A binder for this site on the head decoration protein from Pseudomonadota has a mixed surface to cover. Leucines, isoleucines and small alanines lie among charged and polar side chains, spread over helices, strands and loops. The chemical problem is to bury the greasy parts without stripping water from polar groups that get no partner in return.

The target sequence is: MPTFTEPLNLGDLLKYEAPNLYSRDRITVASGQNLPLGAVLGIVTASGKYKQIDPSADDGTQVAAGVLIQPCDASTADRSDGLLISRHAIVSEHALAWPAAITSDEQLAAIAQLKALGVLVRQGV

The starting binder is an antibody Fv: VH: EVQLVESGGGLVQPGRSLRLSCTASGFDLSMHWMSWVRQAPGKGLEWVAEILSIGEDKHTEYAESVKGRFTISRDDSKSIVYLQMNSLRTEDTALYYCTRYPQYPPHPLGGGEYTEDVWGKGTTVTVSS VL: DIQMTQSPSSVSASVGDRVTITCRASQSGAAVVNWYQQKPGKAPKLLIYANFNLASGVPSRFSGSGSGTDFTLTISSLQPEDFASYFCQQYGVNSYTFGGGTKVEME

Predicted structure:
């Protein structure tokens, strides 16, 4: 592990969102996960619960459904207080958090999926 | 009734300019992402440009074939999308469609809405000497 | 830029036939592919979005599939109203690319 770095905050991730919090959804994050701000999430179709995107899955979580805007520690139980950007927002690419095994092509696919939802990923700083 | 109506096409010589307009009705333009797509006679579809409106920000992208020559813009208060076409070439000859991008179907738990793509009938631009 | 190579360029078919149209992306970044139908003299209409999802009002005889660089539109039992041109579209981060189109004609 490199030296300590400052944790990313919401201003590092969220560059714009629609007024009146229209861009946000409150979600249930499935147990067994500890997710940082900026995690790209998909939805388990059968349960409607959110997990970090898994491009190799076939349960629905292979498709990006939004970006987590606050950390969520669901390691021991579901968390119903997850907060997600799902629409009408601009996020910084560098602040997105991906699964360790994700490839560059899979990241590009997820970014295109976010764009289709109305979440624009801006490159660069 | 949701509708897009293009205008401003015509016959022009190479090197000249035209401005296309797309008038939107039946929906709130400010909530939607818009594009131009062209189709040369007897040919397929070619995406030209897009303008994404998120709050006060406008984000634009262009096909490589038109970058630097074409400019897309919008006036949400008038419900109009524009395409300024400069330095026109014969290969720009096409029927130009204004389009509204679809929004994907509802999230299983969110109950969100599906909004269809909308296309105008197009306006013809002919560039010939 | 991702290029989309669509095949065949045309197909002659009869009502009731199964028709398969393919698109190949020039590189594996084409994870989101849409399919459009265009009838003569009309604007295009979205059929399939995000690889396999039916757009509103599209009959279930249409289906999309594909992974990686290879994508397919299938019409399981061709109907008279399905004689048209079909286009795939790669939906990318900074660009969109259509395939060259496939004309489905009555035999």
């Amino acid at each position: 592990m490199p030296t300590f770095t400052e944790p990313l905050n919401l201003g590092d991730l969220l560059k714009y969102e629609a007024p009146n919090l229209y861009s946000r959804d409150r979600i249930t994050v499935a147990s067994g996960q500890n997710l940082p701000l900026g995690a790209v999430l998909g939805i388990v179709t059968a349960s409607g619960k959110y997990k970090q995107i898994d491009p190799s899955a076939d349960d629905g979580t292979q498709v990006a459904a939004g970006v987590l805007i606050q950390p969520c520690d669901a390691s021991t139980a579901d968390r119903s207080d997850g907060l997600l950007i799902s629409r009408h927002a601009i996020v910084s690419e560098h602040a997105l958090a991906w699964p360790a095994a994700i490839t560059s092509d899979e990241q590009l696919a997820a970014i295109a999926q976010l764009k289709a939802l109305g979440v624009l990923v801006r490159q660069g700083v | 009734e949701v509708q897009l109506v293009e205008s401003g096409g015509g016959l022009v010589q190479p090197g000249r300019s035209l401005r296309l307009s797309c008038t939107a009705s039946g929906f709130d333009l400010s909530m939607h992402w818009m594009s131009w797509v062209r189709q040369a006679p007897g040919k397929g579809l070619e995406w030209v440009a897009e303008i994404l409106s998120i709050g006060e920000d406008k984000h634009t992208e262009y096909a490589e074939s038109v970058k630097g020559r074409f400019t897309i813009s919008r006036d949400d208060s008038k419900s109009i999308v524009y395409l300024q076409m400069n330095s026109l070439r014969t290969e720009d000859t096409a029927l130009y469609y204004c389009t509204r991008y679809p929004q994907y179907p509802p999230h299983p738990l969110g109950g969100g809405e599906y909004t269809e793509d909308v296309w105008g009938k197009g306006t013809t631009v002919t560039v010939s000497s | 830029d991702i290029q989309m190579t669509q095949s065949p360029s045309s197909v002659s078919a009869s009502v009731g036939d199964r028709v398969t149209i393919t698109c190949r992306a020039s590189q594996s970044g084409a994870a989101v592919v849409n399919w459009y139908q265009q009838k003569p003299g009309k604007a295009p209409k979205l059929l399939i979005y995000a690889n396999f999802n039916l757009a509103s009002g599209v009959p279930s005889r249409f289906s999309g599939s594909g992974s990686g660089t290879d994508f397919t539109l299938t019409i399981s039992s061709l109907q008279p109203e399905d004689f048209a041109s079909y286009f795939c579209q790669q939906y990318g981060v900074n660009s969109y690319t259509f395939g060259g189109g496939t004309k489905v004609e009555m035999e």

Every structure and every effect of a mutation described here is inferred from computer predictions, not measured. The prefixes H: and L: mark the binder's heavy and light chains, and residues without a prefix belong to the target. Numbering runs sequentially along each chain rather than following an antibody scheme. Each variant is compared with its parent, the best design up to that point.

## H:Trp33Glu/H:Gly111Pro/L:Tyr96Glu

Two aromatic residues become glutamates, and a CDR-H3 glycine becomes proline. In the starting design, H:Trp33 lies against Lys115 and Gly118, L:Tyr96 hydrogen-bonds to Lys115, and H:Gly111 has no consistent contact with the target.

The predicted verdict is strongly beneficial, and this variant becomes the parent. H:Pro111 now rests against Asp25, while neither glutamate makes a steady contact. Elsewhere, H:Met31 reaches Tyr22, H:Leu52 reaches Lys115 and H:Ile54 reaches Gly118. Removing the rings may let the heavy chain settle closer, extra negative charge may suit the lysine, and proline may stiffen its loop. The three arrive together, so none can take the credit alone.

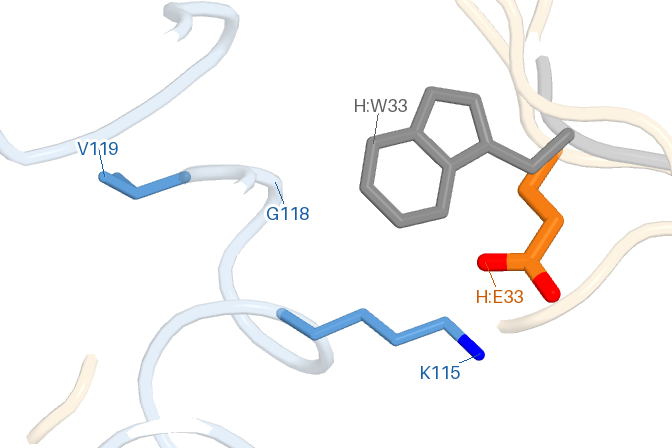
H:Trp33Glu beside Lys115, Gly118 and Val119, with the old side chain in gray, the new one in orange and target residues in blue. Here and below, any dashes link polar atoms that lie close in one sampled model; some don't hold up in repeat predictions, and the text doesn't count them.

## L:Tyr91Ala/L:Gly92Leu/L:Val93Thr

These mutations rewrite a stretch of CDR-L3. L:Tyr91 leans on Lys115 and Ala116, L:Val93 covers Ile111 and Ala112, and both L:Gly92 and L:Val93 make backbone hydrogen bonds to Lys115.

With all three on the binder, predicted binding falls far below the parent's. No reliable pose emerges, so the new contacts are unknown. Losing the ring, crowding the glycine position or making the valine site more polar could each disturb the loop's fit against the target helix.

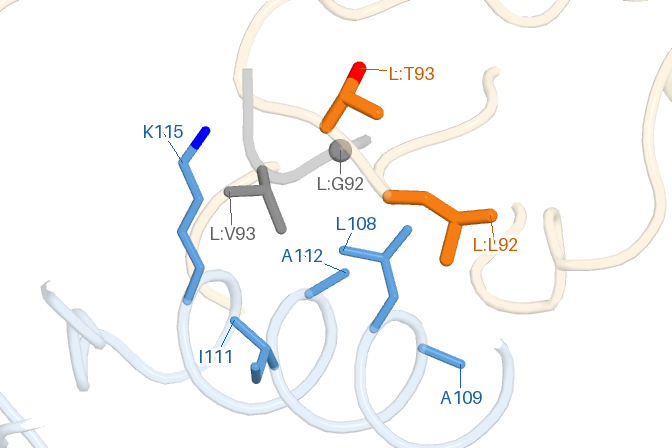
L:Val93Thr and L:Gly92Leu, laid onto the parent's pose near Leu108, Ala109, Ile111, Ala112 and Lys115.

## H:Ile54Arg

H:Ile54, in CDR-H2, nestles among Tyr16, His88, Ala89, Ile90, Gly118 and Leu120.

If it becomes arginine, the complex is expected to form far less readily. The binder can no longer be placed with confidence. A compact hydrocarbon suits this largely nonpolar patch, whereas arginine probably brings too much length and a charge that is costly to bury.

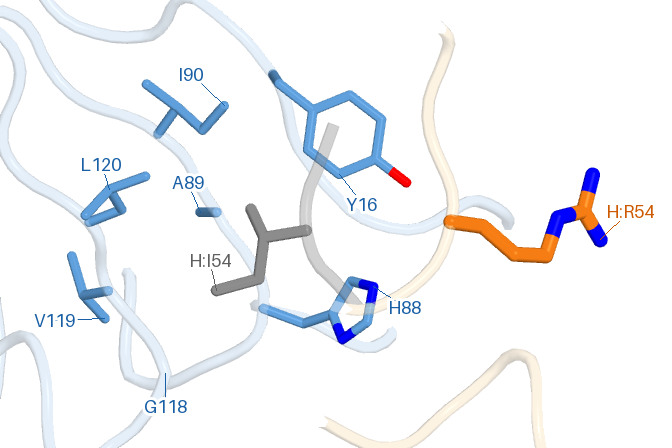
H:Ile54Arg, overlaid on the parent's pose among Tyr16, His88, Ala89, Ile90, Gly118 and Leu120.

## H:Glu50Thr/H:Gly55Arg/H:Tyr101Trp

In CDR-H2, H:Glu50 forms a salt bridge with Lys115, and H:Gly55 grazes Tyr16 and Ile90. In CDR-H3, H:Tyr101 just reaches Ala116.

The computed verdict is strongly detrimental, with no dependable bound structure. Threonine cannot keep the salt bridge, which makes it a natural suspect. But arginine beside a nonpolar patch or a larger ring in CDR-H3 could also be responsible.

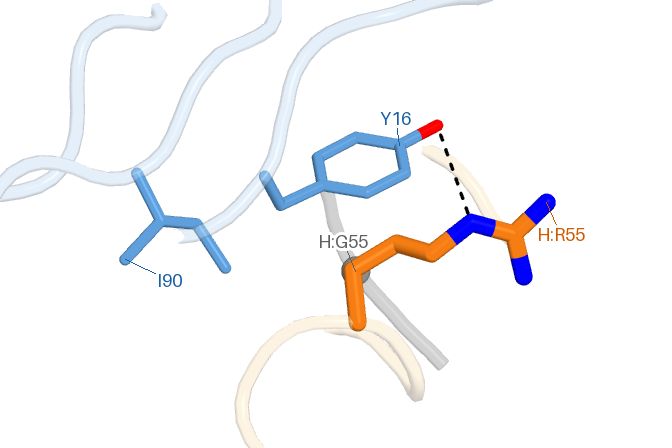
H:Gly55Arg with Tyr16 and Ile90.

## H:Tyr104Met/H:Pro105Val/L:Tyr91Glu

H:Tyr104 in CDR-H3 presses against Leu117, which its neighbor H:Pro105 only brushes. L:Tyr91 supplies the ring beside Lys115 and Ala116.

Modelled binding is sharply down against the parent, and the pose is uncertain. A glutamate near Lys115 might look attractive, but it gives up a broad aromatic surface. The heavy-chain mutations also remove a ring and a backbone restraint, so the cause may be shared.

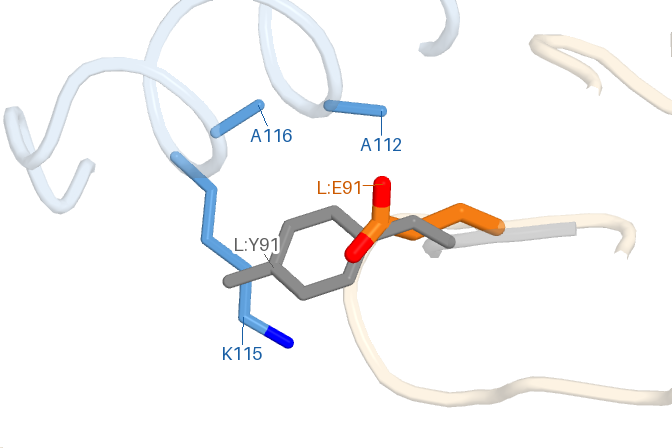
L:Tyr91Glu, placed on the parent's pose beside Ala112, Lys115 and Ala116.

## L:Ala31Phe

The methyl group of L:Ala31, in CDR-L1, sits against Ala109 and Gln113 on the target helix.

With phenylalanine here, the complex is predicted to form much less readily. The ring only skims Ala112. L:Ala30 picks up Leu108, but H:Leu52 loses Lys115 and H:Ile54 loses Gly118. The likely explanation is that the ring does not fit where the methyl did, and making room disturbs packing as far away as the heavy chain.

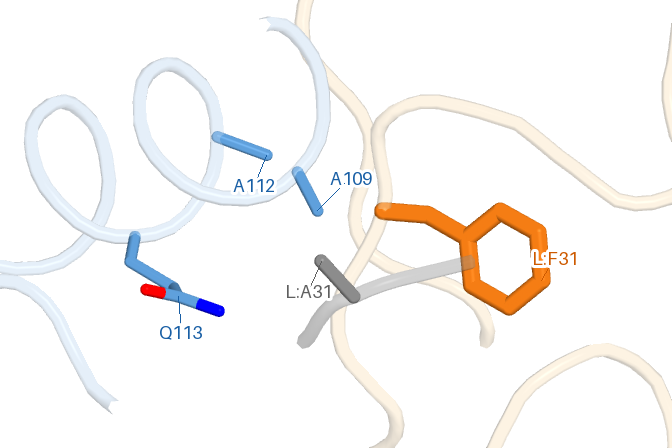
L:Ala31Phe with Ala109, Ala112 and Gln113.

## H:His107Thr

H:His107, in CDR-H3, lies against Ile43 and Thr45, where a target strand runs into a loop.

The prediction for threonine is probably detrimental, and the parent stays. The new side chain makes only glancing contact with Ile43 and Tyr50. Its branch close to the backbone may keep it from settling against Ile43.

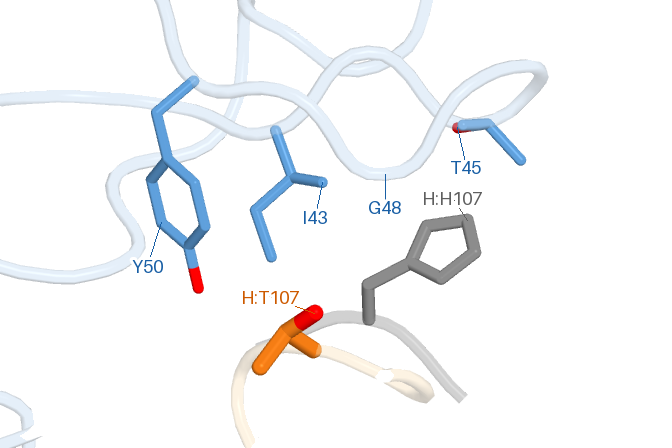
H:His107Thr with Ile43, Thr45, Gly48 and Tyr50.

## L:Val32Lys

L:Val32, in CDR-L1, meets the target helix at Gln113 and Ala116.

Lysine at this position sends predicted binding far below the parent's, and no trustworthy pose remains. Valine offers a short, nonpolar surface to Ala116. Lysine probably struggles to fit, and neither of those target residues can balance its charge.

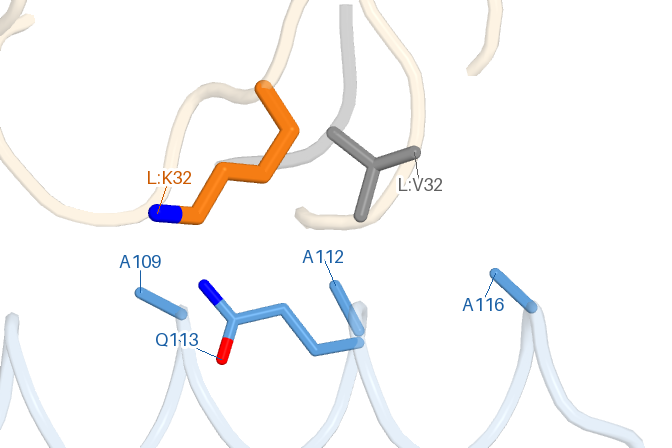
L:Val32Lys, laid onto the parent's pose near Ala109, Ala112, Gln113 and Ala116.

## L:Tyr91Asn

Here L:Tyr91, the CDR-L3 ring against Lys115 and Ala116, changes on its own.

If the binder takes asparagine here, its complex is expected to form far less readily. There is no secure pose to inspect, but a small amide plausibly cannot replace the ring's packing against the alanine and the lysine's hydrocarbon stem. That reading also fits the earlier combinations with alanine or glutamate at this position.

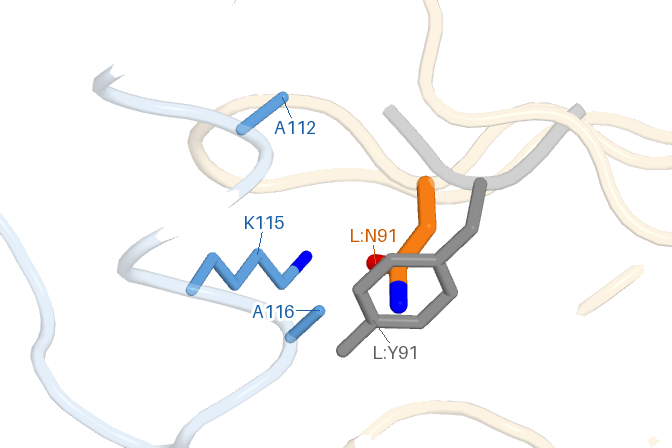
L:Tyr91Asn with Ala112, Lys115 and Ala116.

## H:Ser53Ile/H:Gly55Phe/H:Tyr104Ile

Two small residues flank H:Ile54: H:Ser53 lightly touches His88, and H:Gly55 brushes Tyr16 and Ile90. Both grow larger and greasier, while H:Tyr104, against Leu117, trades its ring for a branched chain.

The variant is predicted to be strongly detrimental, and its placement is unresolved. Added bulk may crowd CDR-H2, and replacing glycine may restrict the loop's backbone. The lost tyrosine could contribute as well.

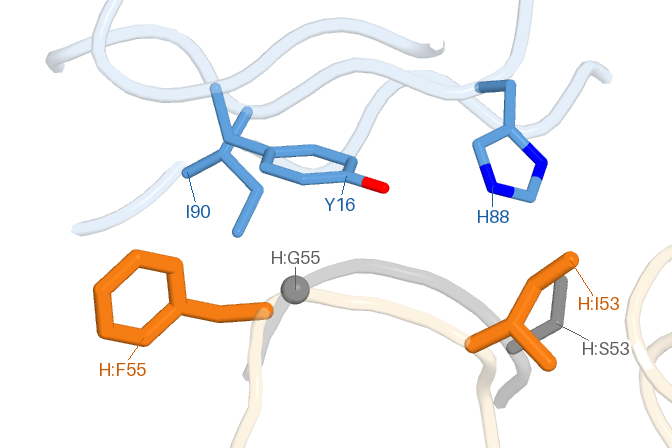
H:Gly55Phe and H:Ser53Ile, overlaid on the parent's pose beside Tyr16, His88 and Ile90.

## H:Ser53Leu

This mutation changes only H:Ser53, with its faint contact to His88.

Computed binding drops steeply relative to the parent, again without a reliable pose. A light contact need not mean spare room. Serine's small size or its hydroxyl may help shape the loop that presents H:Ile54, which would also fit the result for the variant containing H:Ser53Ile.

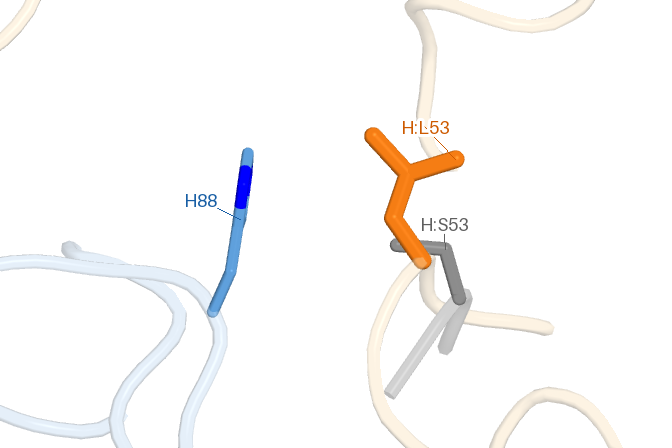
H:Ser53Leu beside His88.

## H:Tyr101His

H:Tyr101, near the start of CDR-H3, makes only marginal contact with Ala116. Histidine offers a smaller, more polar ring.

With this swap, the complex is predicted to form much less readily, and no convincing arrangement appears. The slight target contact does not explain so large an effect. Tyrosine may instead support the binder's own loop structure, a job that histidine, and perhaps the earlier tryptophan, does less well.

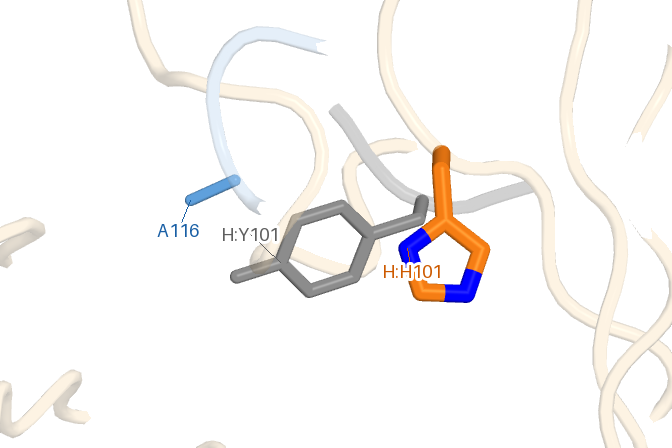
H:Tyr101His, placed on the parent's pose next to Ala116.

## H:His107Ser

H:His107, which rests on Ile43 and Thr45, now changes to serine.

The predicted verdict is beneficial, and this variant becomes the parent. Serine keeps the packing against Ile43 and gives up Thr45, so contacts alone do not explain the gain. Nor does smaller size alone, since threonine probably hurts. Serine lacks threonine's methyl branch and may let the loop sit against Ile43 with less strain than either alternative.

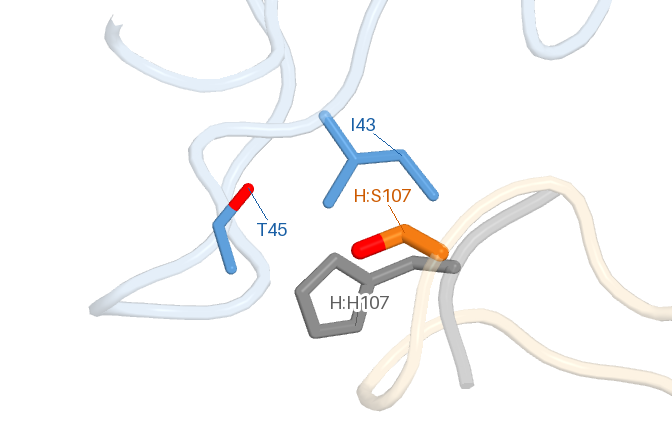
H:His107Ser with Ile43 and Thr45.

## H:Leu109Val

Further along CDR-H3, H:Leu109 lies over Ser47 and Gly48 in a target loop.

With valine on the binder, predicted binding is down against the parent. Valine keeps Gly48 and touches Thr45 instead of Ser47, while H:Pro106 loses its contact with Ile43. The shorter side chain seems to change how the loop sits, at a neighbor's expense.

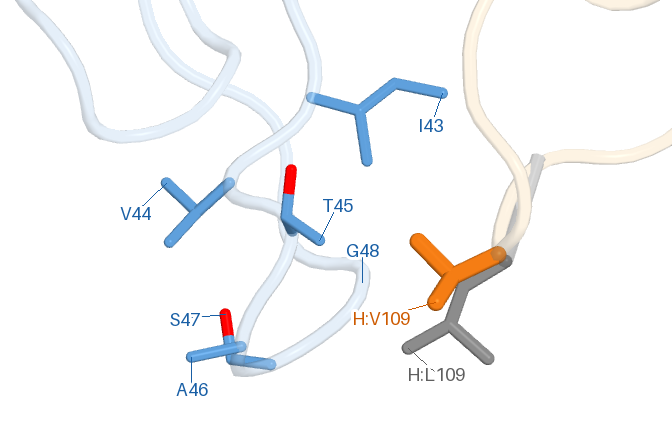
H:Leu109Val beside the target segment from Ile43 to Gly48.

## H:Glu33Trp/L:Ala30Lys/L:Asn53Arg

This variant restores the original CDR-H1 tryptophan and adds positive charges to CDR-L1 and CDR-L2. None of the three outgoing residues touches the target consistently.

After these mutations, the complex is expected to form far less readily. H:Trp33 meets Lys115, Gly118 and Leu120, L:Lys30 lies against Asp105, and L:Arg53 grazes Val63. The pose shifts: H:Ile54 trades Gly118 for Leu120, H:Asp57 gains Ile90, H:His59 leaves Leu120, and L:Ser28 loses its hydrogen bond to Asp105.

Tryptophan may be displacing H:Ile54 from Gly118, and lysine may compete with L:Ser28, though neither effect is isolated. New contacts can cost a binder the ones it already has.

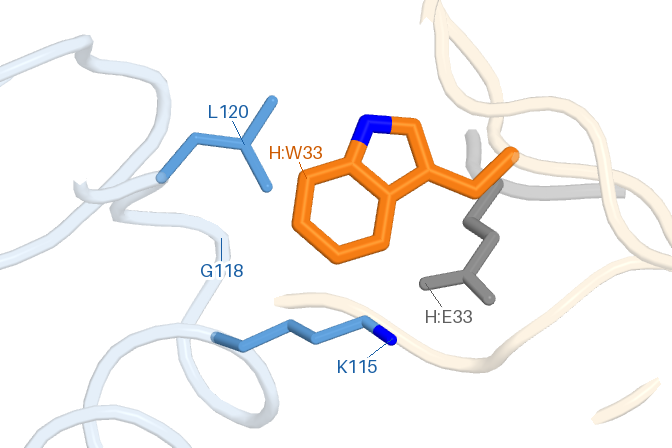
H:Glu33Trp with Lys115, Gly118 and Leu120.

## What the target asks of a binder

The best design carries H:Trp33Glu/H:His107Ser/H:Gly111Pro/L:Tyr96Glu. Its predicted binding is far better than that of the starting design, and its interface is modelled with confidence.

Its sequence is: VH: EVQLVESGGGLVQPGRSLRLSCTASGFDLSMHEMSWVRQAPGKGLEWVAEILSIGEDKHTEYAESVKGRFTISRDDSKSIVYLQMNSLRTEDTALYYCTRYPQYPPSPLGPGEYTEDVWGKGTTVTVSS VL: DIQMTQSPSSVSASVGDRVTITCRASQSGAAVVNWYQQKPGKAPKLLIYANFNLASGVPSRFSGSGSGTDFTLTISSLQPEDFASYFCQQYGVNSETFGGGTKVEME

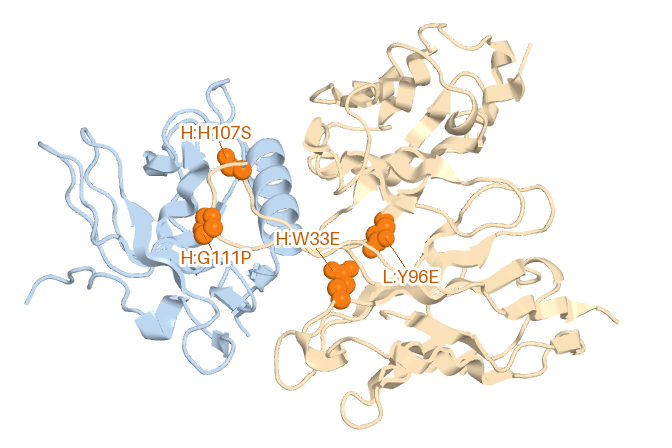
The whole final complex, with the target in pale blue, the binder in pale orange and the side chains that differ from the start as orange spheres.

The predictions favor a binder built around Lys115. H:Glu50 supplies a salt bridge, L:Gly92 and L:Val93 make backbone hydrogen bonds, and H:Leu52 and the ring of L:Tyr91 provide packing. Of these, only the tyrosine is tested alone. Glutamates at H:33 and L:96 are favored as a set with proline at H:111.

Around that center, the predictions favor nonpolar side chains of closely matched size. These are isoleucine at H:54 for the patch around Tyr16 and Ile90, and alanine at L:31 and valine at L:32 for the helix. In CDR-H3, they prefer small, unbranched serine at H:107 against Ile43 and the reach of leucine at H:109 over Ser47 and Gly48.

They argue against long, positively charged side chains at H:54 and L:32, added bulk at L:31 and H:53, and giving up the tyrosines at L:91 and H:101, even where the original contact with the target looks slight.